# Reading a minibinder's interface with an SRPBCC protein

The target is an SRPBCC family protein from Actinomycetes, possibly one domain of a longer chain. Its site is a largely hydrophobic surface built from strands, helices and loops, with charged residues among them. The binder is a helical miniprotein of 92 residues.

Target sequence: MKIANEFTVSAPIEQAWSRLCDLEQMIPLMPGAQLIGHEGDEYLGKVKVKVGPVTSEFSGKVHFVEQDRNQHRAVFDAKGKEARGTGNAAATVAAQLHEVGERTRVTVDTDLKIVGKLAQFGSGMLQQVSEKLLGQFVDSLEAELAAQSSESPQGTQGI

Starting binder: SFFQFFYLAAMIIIIMEMVLDAKDAGGEEGEKKKREVREGIRSLYEELKKTMSDEHARDILEFIAEQLKELVPDDPDLQKFLEETLKELLSQ

In silico complex, binder last:
């Protein structure tokens, strides 16, 4: 299943690159997430998600397949397992940054493989849900960055 | 924050699994799982309202409810339950 997303952040490309690639600092910022540790380029984490009376825990690992600062391209593999044992997911995520003036355009291409009950979802459904959520998030992020730019004359920290 | 997007996506994935579990279970266990689905959708709505306007949160909730109905195209009772749940939440 292939998912494609694109967004722009109000930060210079080297600042955006540095933040995007610092998974040790990025992972704990996710709600419910805990970085368990890492060995070189392999990061281990857990995410607790509460949905009504159900609390689910995702365990996973992420490692870089490619991290090319000269091209500003990062590729990483992610594997996740839900604690309930109902399914597994694996993804290859390719992020490419492009300099656009003082801003950075980010393209993200995900090749997602789902095993178990979730495999009944069509790839079109998951892509539509992802695009809807990302669109709302990007709108909120752009508004937040615009407010920070008026308070800080230097570039902002994006995403 | 940016990571609220991933938390919301995880919530939606869990809700989709809960809907399929309710379809598969049937009977009294199926009815219990439907009530858990309703509470899960309520939790999603509450989380959406923390990160965006009420109007945007309603739009996303309506969209997700439509996707959940498409997940169970051969279960009109569960589709009706999902529609009733949506109507109840949006009337508050």
């Amino acid at each position: 299943m292939k998912i494609a997303n694109e967004f722009t952040v109000s930060a210079p490309i080297e600042q955006a690159w540095s933040r995007l690639c610092d998974l040790e600092q990025m992972i704990p910022l996710m709600p419910g997430a805990q970085l368990i540790g890492h060995e070189g380029d392999e990061y281990l984490g857990k995410v607790k998600v509460k949905v009504g009376p159900v609390t689910s825990e995702f365990s996973g690992k992420v490692h870089f397949v490619e991290q090319d600062r000269n091209q500003h391209r990062a590729v990483f593999d992610a594997k996740g397992k839900e604690a309930r044992g109902t399914g597994n997911a694996a993804a290859t995520v390719a992020a490419q940054l492009h300099e656009v003036g003082e801003r950075t355009r980010v393209t993200v291409d995900t090749d997602l493989k789902i095993v178990g009950k979730l495999a009944q979802f069509g790839s079109g459904m998951l892509q539509q849900v992802s695009e809807k959520l990302l669109g709302q998030f990007v709108d909120s992020l752009e508004a937040e960055l615009a407010a920070q730019s008026s308070e800080s004359p230097q570039g902002t920290q994006g995403i | 924050s940016f990571f609220q997007f991933f938390y919301l996506a995880a919530m939606i994935i869990i809700i989709m699994e809960m809907v399929l579990d309710a379809k598969d279970a049937g009977g009294e266990e199926g009815e219990k799982k439907k009530r858990e689905v309703r509470e899960g959708i309520r939790s999603l709505y509450e989380e959406l309202k923390k990160t965006m306007s009420d109007e945007h949160a309603r739009d996303i909730l309506e969209f997700i409810a439509e996707q959940l109905k498409e997940l169970v195209p051969d279960d009109p009772d569960l589709q009706k339950f999902l529609e009733e749940t949506l109507k109840e939440l949006l009337s508050q």

Structures and outcomes are computed rather than measured, reflecting how a model judges each variant's interface. Each trial mutates the working design, the best binder so far, and is compared with it. Mutated residues always belong to the binder.

## Trial 1

In the binder's first helix, Phe3 rests on the target's Met26, Leu29 and Met30, and Leu20 on its Lys117. What do F3Y and L20M do?

Prediction: The ranking is essentially unchanged, and neither mutation is kept. Tyr3 holds the same partners, while Met20 finds no steady one, suggesting that the Leu20 contact contributes little here.

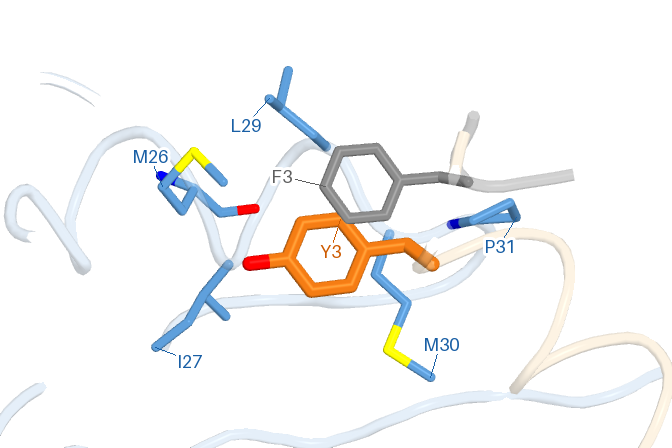
F3Y beside target Met26, Leu29 and Met30, with the old side chain gray, the new one orange and target residues blue. These views use one predicted model apiece and draw its polar contacts as dashes; the text counts only contacts that most of the models share.

## Trial 2

Binder Glu17, also in helix 1, pairs with target Arg84 and touches Leu118, but lies near the like-charged Glu82. What follows from E17A, with F3L at the Met26 patch?

Prediction: The variant ranks about level and is set aside. Leu3 keeps target Leu29 and Met30 but loses Met26, and Ala17 only grazes Leu118. Losing a salt bridge may be offset by relieving repulsion.

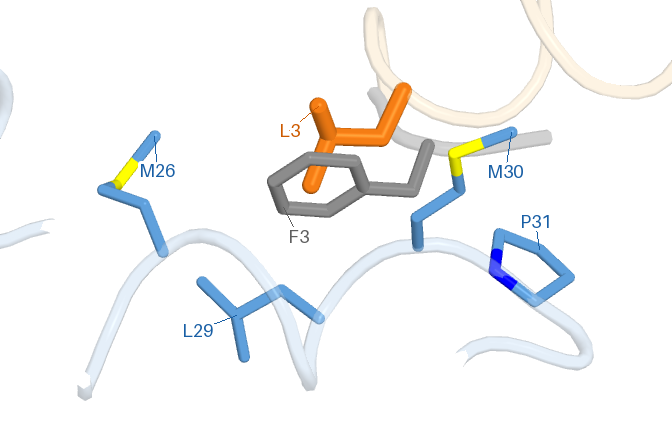
F3L with target Met26, Leu29, Met30 and Pro31.

## Trial 3

The binder's terminal Ser1 brushes target Phe137, Ile15 and Leu20 meet Val51 and Lys117, and Gln67 in helix 3 meets Met125. How does S1G, I15K, L20Y and Q67E fare as a set?

Prediction: It ranks far lower and is discarded. No reliable binding pose emerges, so there are no contacts to read. Placing charged lysine against the target's hydrophobic Val51 is one plausible cost.

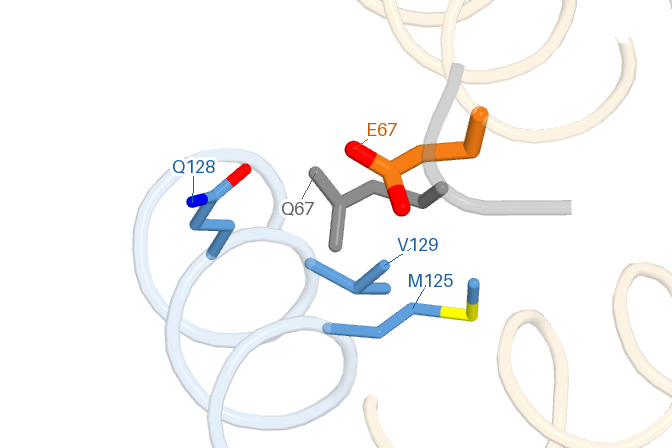
Q67E with target Met125, Gln128 and Val129.

## Trial 4

In helix 1, binder Phe2 lies on target Phe137, and Ile14 on the strand residues Val49, Val51, Ser56 and Phe58. What comes of F2T and I14Y?

Prediction: The modelled interface deteriorates, so both are dropped. Thr2 touches target Ser140 instead of Phe137, and Tyr14 exchanges Val49 for Glu82. Each gives up a hydrophobic partner for a polar one, and either could be responsible.

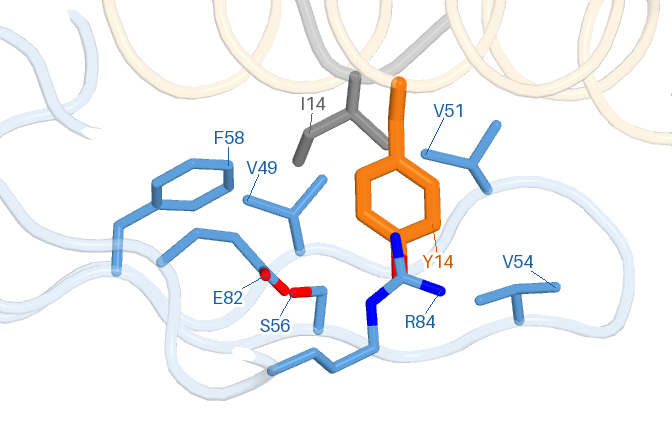
I14Y among target Val49, Val51, Ser56, Phe58 and Glu82.

## Trial 5

Binder Tyr7 touches target Pro31 and Val49 and hydrogen-bonds to the Lys50 backbone. Further along helix 1, Ile14 meets the strands, Met16 meets Phe121 and Met125, and Leu20 meets Lys117. What happens with Y7W, I14Y, M16W and L20V?

Prediction: The ranking falls sharply, no dependable pose is found, and the working design stands. Three enlarged side chains may crowd the helix off its site, and tryptophan lacks tyrosine's hydroxyl.

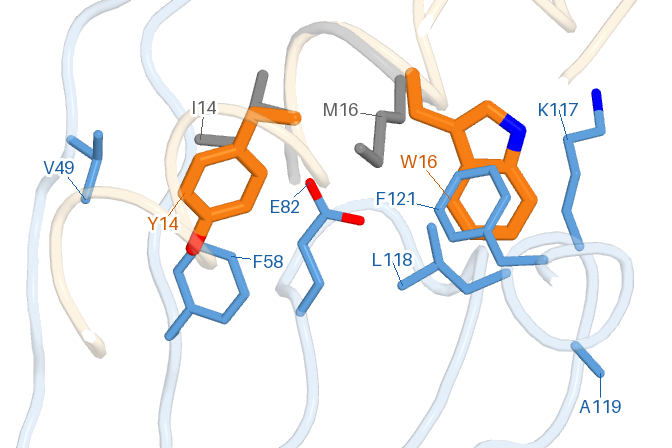
I14Y and M16W, laid onto the earlier design's pose, near target Val49, Phe58, Leu118 and Phe121.

## Trial 6

Near the start of helix 1, binder Phe2 and Phe6 contact target Phe137 and Met30, respectively. What is the effect of F2M and F6I?

Prediction: Little changes in rank, and neither is adopted. Both new residues keep those partners, though binder Glu39 leaves target Pro53. Hydrophobic character seems to be enough at these positions, even without a ring.

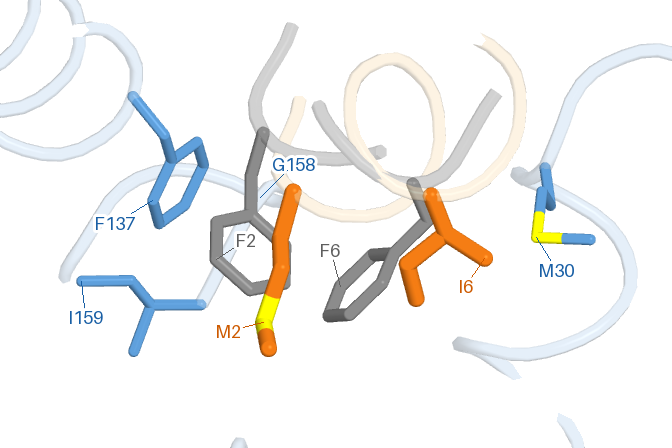
F2M and F6I with target Met30 and Phe137.

## Trial 7

In helix 3, binder Phe63 covers target Gln128, Val129 and Lys132, while Leu71 meets Phe121 and Met125. How do F63R and L71M fare alongside F2M and L20F, at the Phe137 and Lys117 contacts?

Prediction: The variant ranks about the same and is not kept. The pose shifts, leaving all four new residues with faint or no steady contact. Binder Phe5 gains target Ile3 and Leu126, which may help compensate.

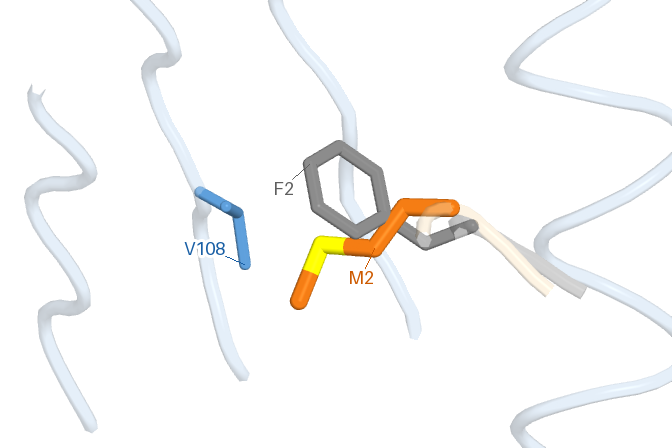
F2M, with the old binder laid onto the new pose, and target Val108.

## Trial 8

Binder Ser43, in helix 2, touches target Val51 and hydrogen-bonds to the Gly52 backbone. Leu71 sits against Phe121 and Met125. What do S43R and L71Q bring?

Prediction: This pair ranks lower and is rejected, with no trustworthy pose. A long, charged arginine may fit poorly against the target's backbone, or polar glutamine may suit its hydrophobic neighbours badly.

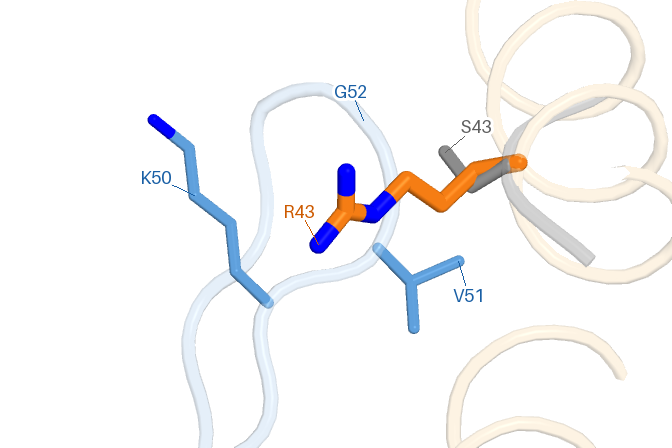
S43R with target Lys50, Val51 and Gly52.

## Trial 9

In helix 1, binder Phe5 leans on target Leu133 and Leu134, and Ala10 touches only Val49. What results from F5Y and A10M?

Prediction: The modelled interface improves, and this becomes the working design. Tyr5 keeps both leucines, adds target Phe137 and hydrogen-bonds to Ser130. Met10 spans Val47, Val49 and Phe58, probably filling space that alanine leaves empty. Binder Met16 loses target Phe121, and the two mutations' contributions cannot be separated.

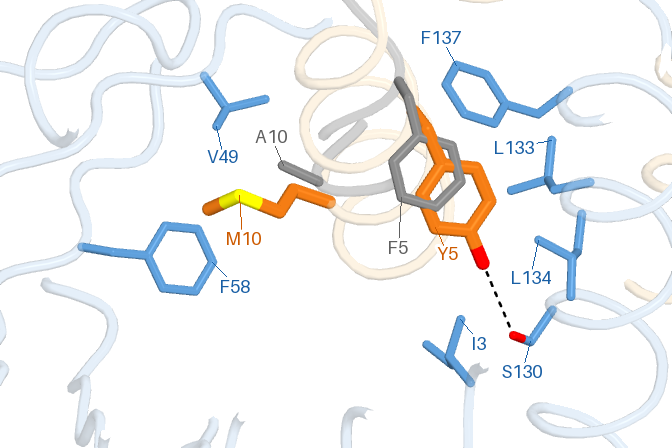
F5Y and A10M with target Val49, Phe58, Ser130, Leu133, Leu134 and Phe137.

## Trial 10

Binder Phe3 occupies the target's Met26 patch, Ala9 grazes Leu133, and Glu17 touches Leu118 near Glu82. In helix 3, His56 hydrogen-bonds to target Gln136. What about F3M, A9L, E17K and H56N together?

Prediction: The variant ranks higher, and all four are carried forward. Met3 and Asn56 preserve the old contacts, Leu9 settles against target Leu133, and Lys17 only brushes Thr86 and Leu118. Added packing and removal of the repulsion with Glu82 may outweigh several losses, including binder Tyr5's bond to target Ser130.

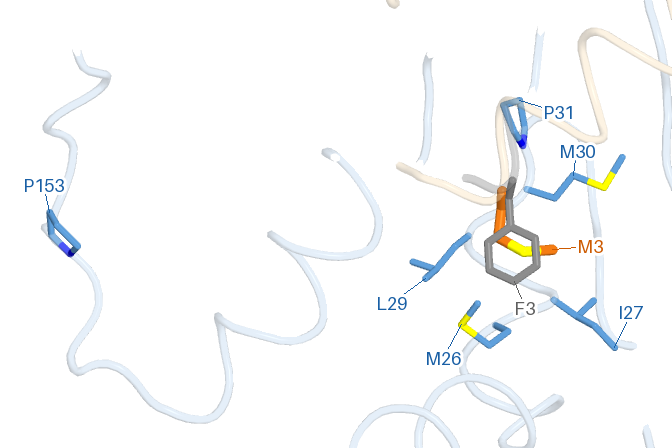
F3M with target Met26, Leu29, Met30 and Pro31.

## Trial 11

Along helix 1, binder Met3 holds the target's Met26 patch, Gln4 meets Pro31 and Phe137, and Ile12 meets Val129 and Leu133. Tyr7 touches Met30, Pro31 and Val49 and bonds to the Lys50 backbone. Where do M3F, Q4L, Y7D and I12Y lead?

Prediction: The modelled interface deteriorates greatly, and none is retained. Phe3 and Leu4 keep their partners, and Tyr12 trades target Leu133 for Leu126. Asp7 holds only Pro31, losing the hydrogen bond. Putting a short acid on this hydrophobic surface is the likeliest cost, though it is not tested alone.

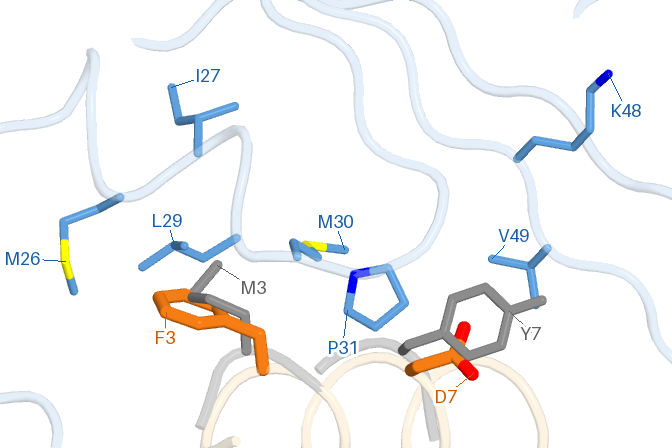
M3F and Y7D with target Met26, Met30, Pro31 and Val49.

## Trial 12

Binder Met11 touches target Val49 and Val51, Glu36 in helix 2 touches Pro53, and Ser43 bonds to the Gly52 backbone. Phe63 covers Gln128, Val129 and Lys132. What do M11W, E36L, S43L and F63S do?

Prediction: The ranking holds roughly steady, as does the working design. Trp11 and Leu36 keep their partners, Leu43 rests on target Gly52 without bonding, and Ser63 hydrogen-bonds to Lys132. Binder Tyr7 loses its backbone bond while Phe2 gains contacts, so neither backbone bond appears indispensable.

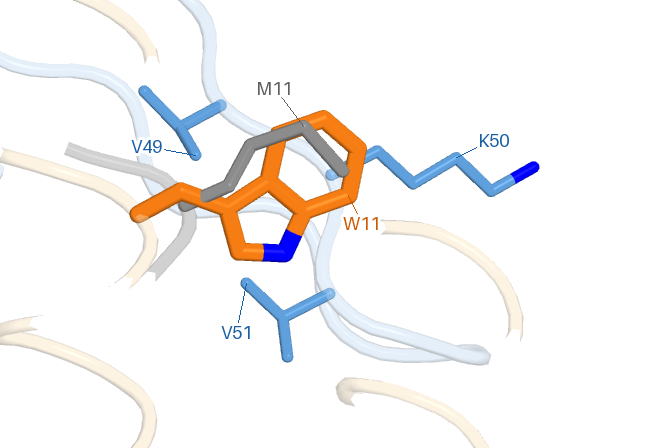
M11W with target Val49, Lys50 and Val51.

## Trial 13

Binder Met10 spans target Val47, Val49 and Phe58, and Leu20 meets Lys117 and Phe121. Ser1 lightly touches residues around Phe137, and Lys17 brushes Thr86 and Leu118. How do S1D, M10F, K17R and L20V compare?

Prediction: They rank lower and are left behind. Arg17 forms a salt bridge with target Glu82, Val20 keeps its partners, and Asp1 remains marginal. Phe10 loses Val47, so a rigid ring may fit this hollow less well than flexible methionine.

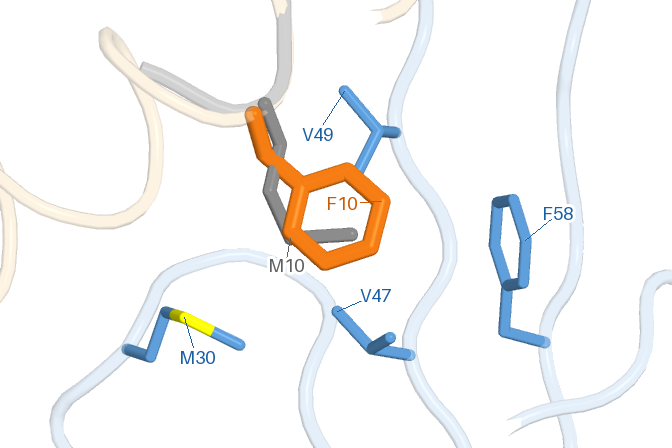
M10F with target Met30, Val47, Val49 and Phe58.

## Trial 14

Binder Gln4 in helix 1 meets target Pro31 and Phe137, and Phe63 in helix 3 meets Gln128, Val129 and Lys132. What follows from Q4N and F63I?

Prediction: The pair ranks higher and joins the working design. Asn4 keeps both partners, while Ile63 gives up target Val129, which binder Ile64 now touches. Binder Phe2 gains target Phe7 and Tyr5 bonds to target Asn5, but binder Asp59 loses its salt bridge to Lys132. The smaller side chains may let the helices settle differently, though the contacts offer no clear explanation.

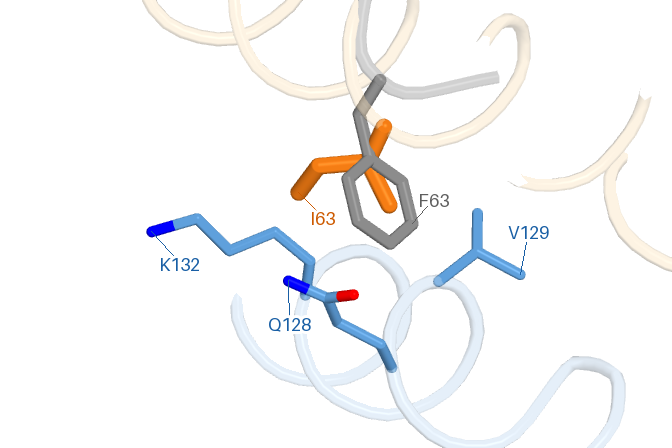
F63I with target Gln128, Val129 and Lys132.

## Trial 15

In helix 1, binder Met3 lies on target Met26, Leu29 and Met30, and Lys17 on Leu118. What is the effect of M3F and K17H?

Prediction: The modelled interface deteriorates, so Met3 and Lys17 stay. Both replacements keep the same partners. Elsewhere, binder Asp24 and Ser43 lose packing against target Lys117 and Val51, but other contacts form, leaving the decline largely unexplained.

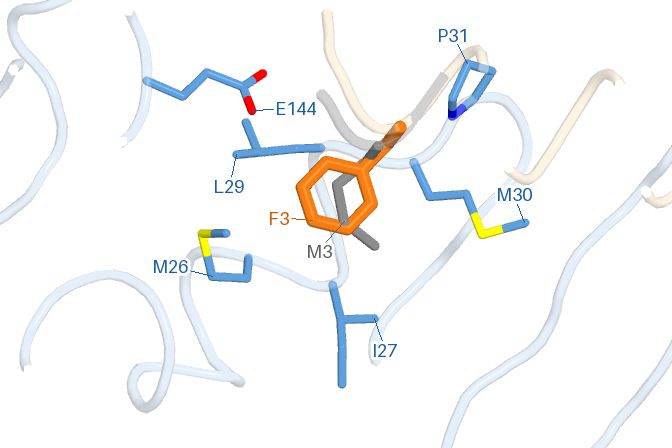
M3F with target Met26, Leu29, Met30 and Pro31.

## Trial 16

Binder Thr51 in helix 2 touches target Phe137. In helix 3, Ile63 meets Gln128 and Lys132, Ile64 meets Val129, and Gln67 skims Met125, Leu126 and Gln128. What comes of T51V, I63V, I64V and Q67D?

Prediction: The result is a near tie, and nothing is carried forward. Val51 of the binder keeps target Phe137, Val63 adds Val129 as Val64 draws away from it, and Asp67 touches Met125. These modest changes seem mostly to redistribute contact.

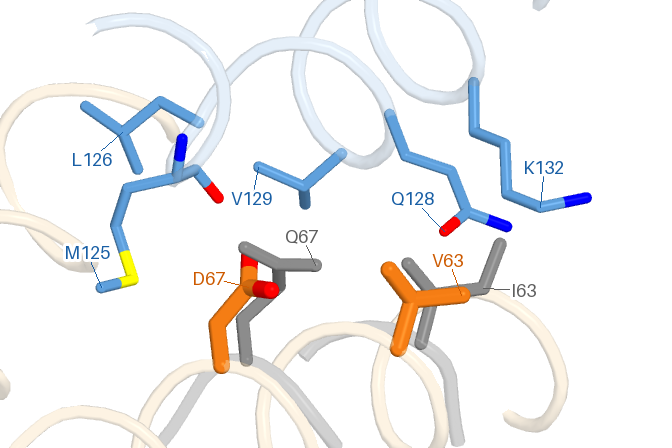
I63V and Q67D with target Met125, Gln128, Val129 and Lys132.

## Trial 17

In helix 1, binder Leu8 meets target Leu133 and Phe137, and Met11 meets Val51. In helix 3, Ile60 lies across Lys132, Leu133 and Gln136, while Glu70 grazes Phe121. How do L8I, M11L, I60N and E70D fare?

Prediction: The variant ranks much lower and is discarded. Ile8 keeps its partners, Leu11 moves to target Val49, and Asp70 only skims Met125. Asn60 retains just Lys132, so lost hydrophobic cover over Leu133 is a likely contributor.

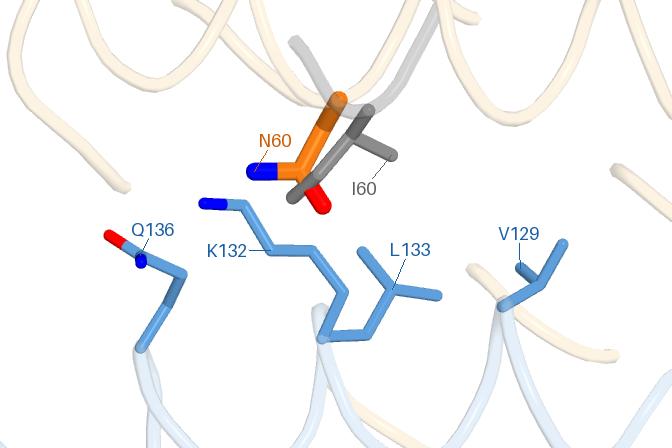
I60N with target Val129, Lys132, Leu133 and Gln136.

## The resulting design

The best design is that of trial 14, carrying F3M, Q4N, F5Y, A9L, A10M, E17K, H56N and F63I. It ranks far higher than the starting binder, and its interface is predicted with confidence.

Final binder: SFMNYFYLLMMIIIIMKMVLDAKDAGGEEGEKKKREVREGIRSLYEELKKTMSDENARDILEIIAEQLKELVPDDPDLQKFLEETLKELLSQ

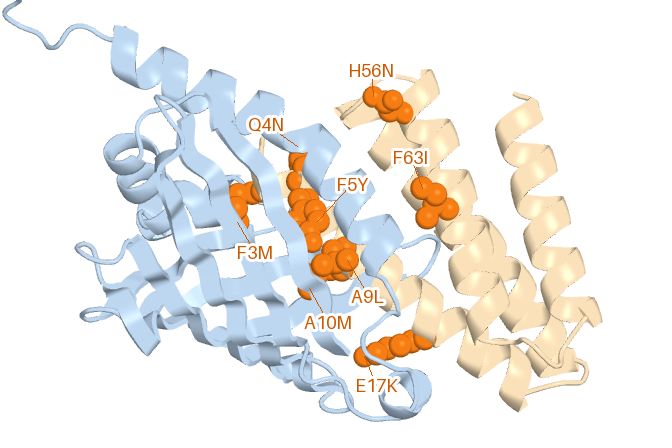
The final complex, with the target pale blue, the binder pale orange and side chains that differ from the start as orange spheres.

## What this target wants

The predictions favor a largely hydrophobic first helix as the core of the interface. Binder Phe2, Tyr5 and Leu8 gather around target Phe137, while Met3 and Phe6 cover Met30. Tyr7, Met10, Ile14 and Ile15 address the strand carrying target Val49 and Val51, with flexible Met10 reaching Val47 and Phe58.

Around this core, they favor binder Lys17, Asp21 and Asp24 paired with target Lys117, and a hydrogen-bonding residue at binder position 56 facing target Gln136. Helix 3 appears suited by hydrophobic Ile60 over target Leu133 and compact Ile63 beside Lys132, although position 63 accepts varied side chains.

Because mutations come in groups, the cautions are inferences. The predictions argue against replacing binder Tyr7 with aspartate or tryptophan, placing large rings at positions 10 and 14, and putting polar or charged residues at the hydrophobic positions 2, 15, 60 and 71.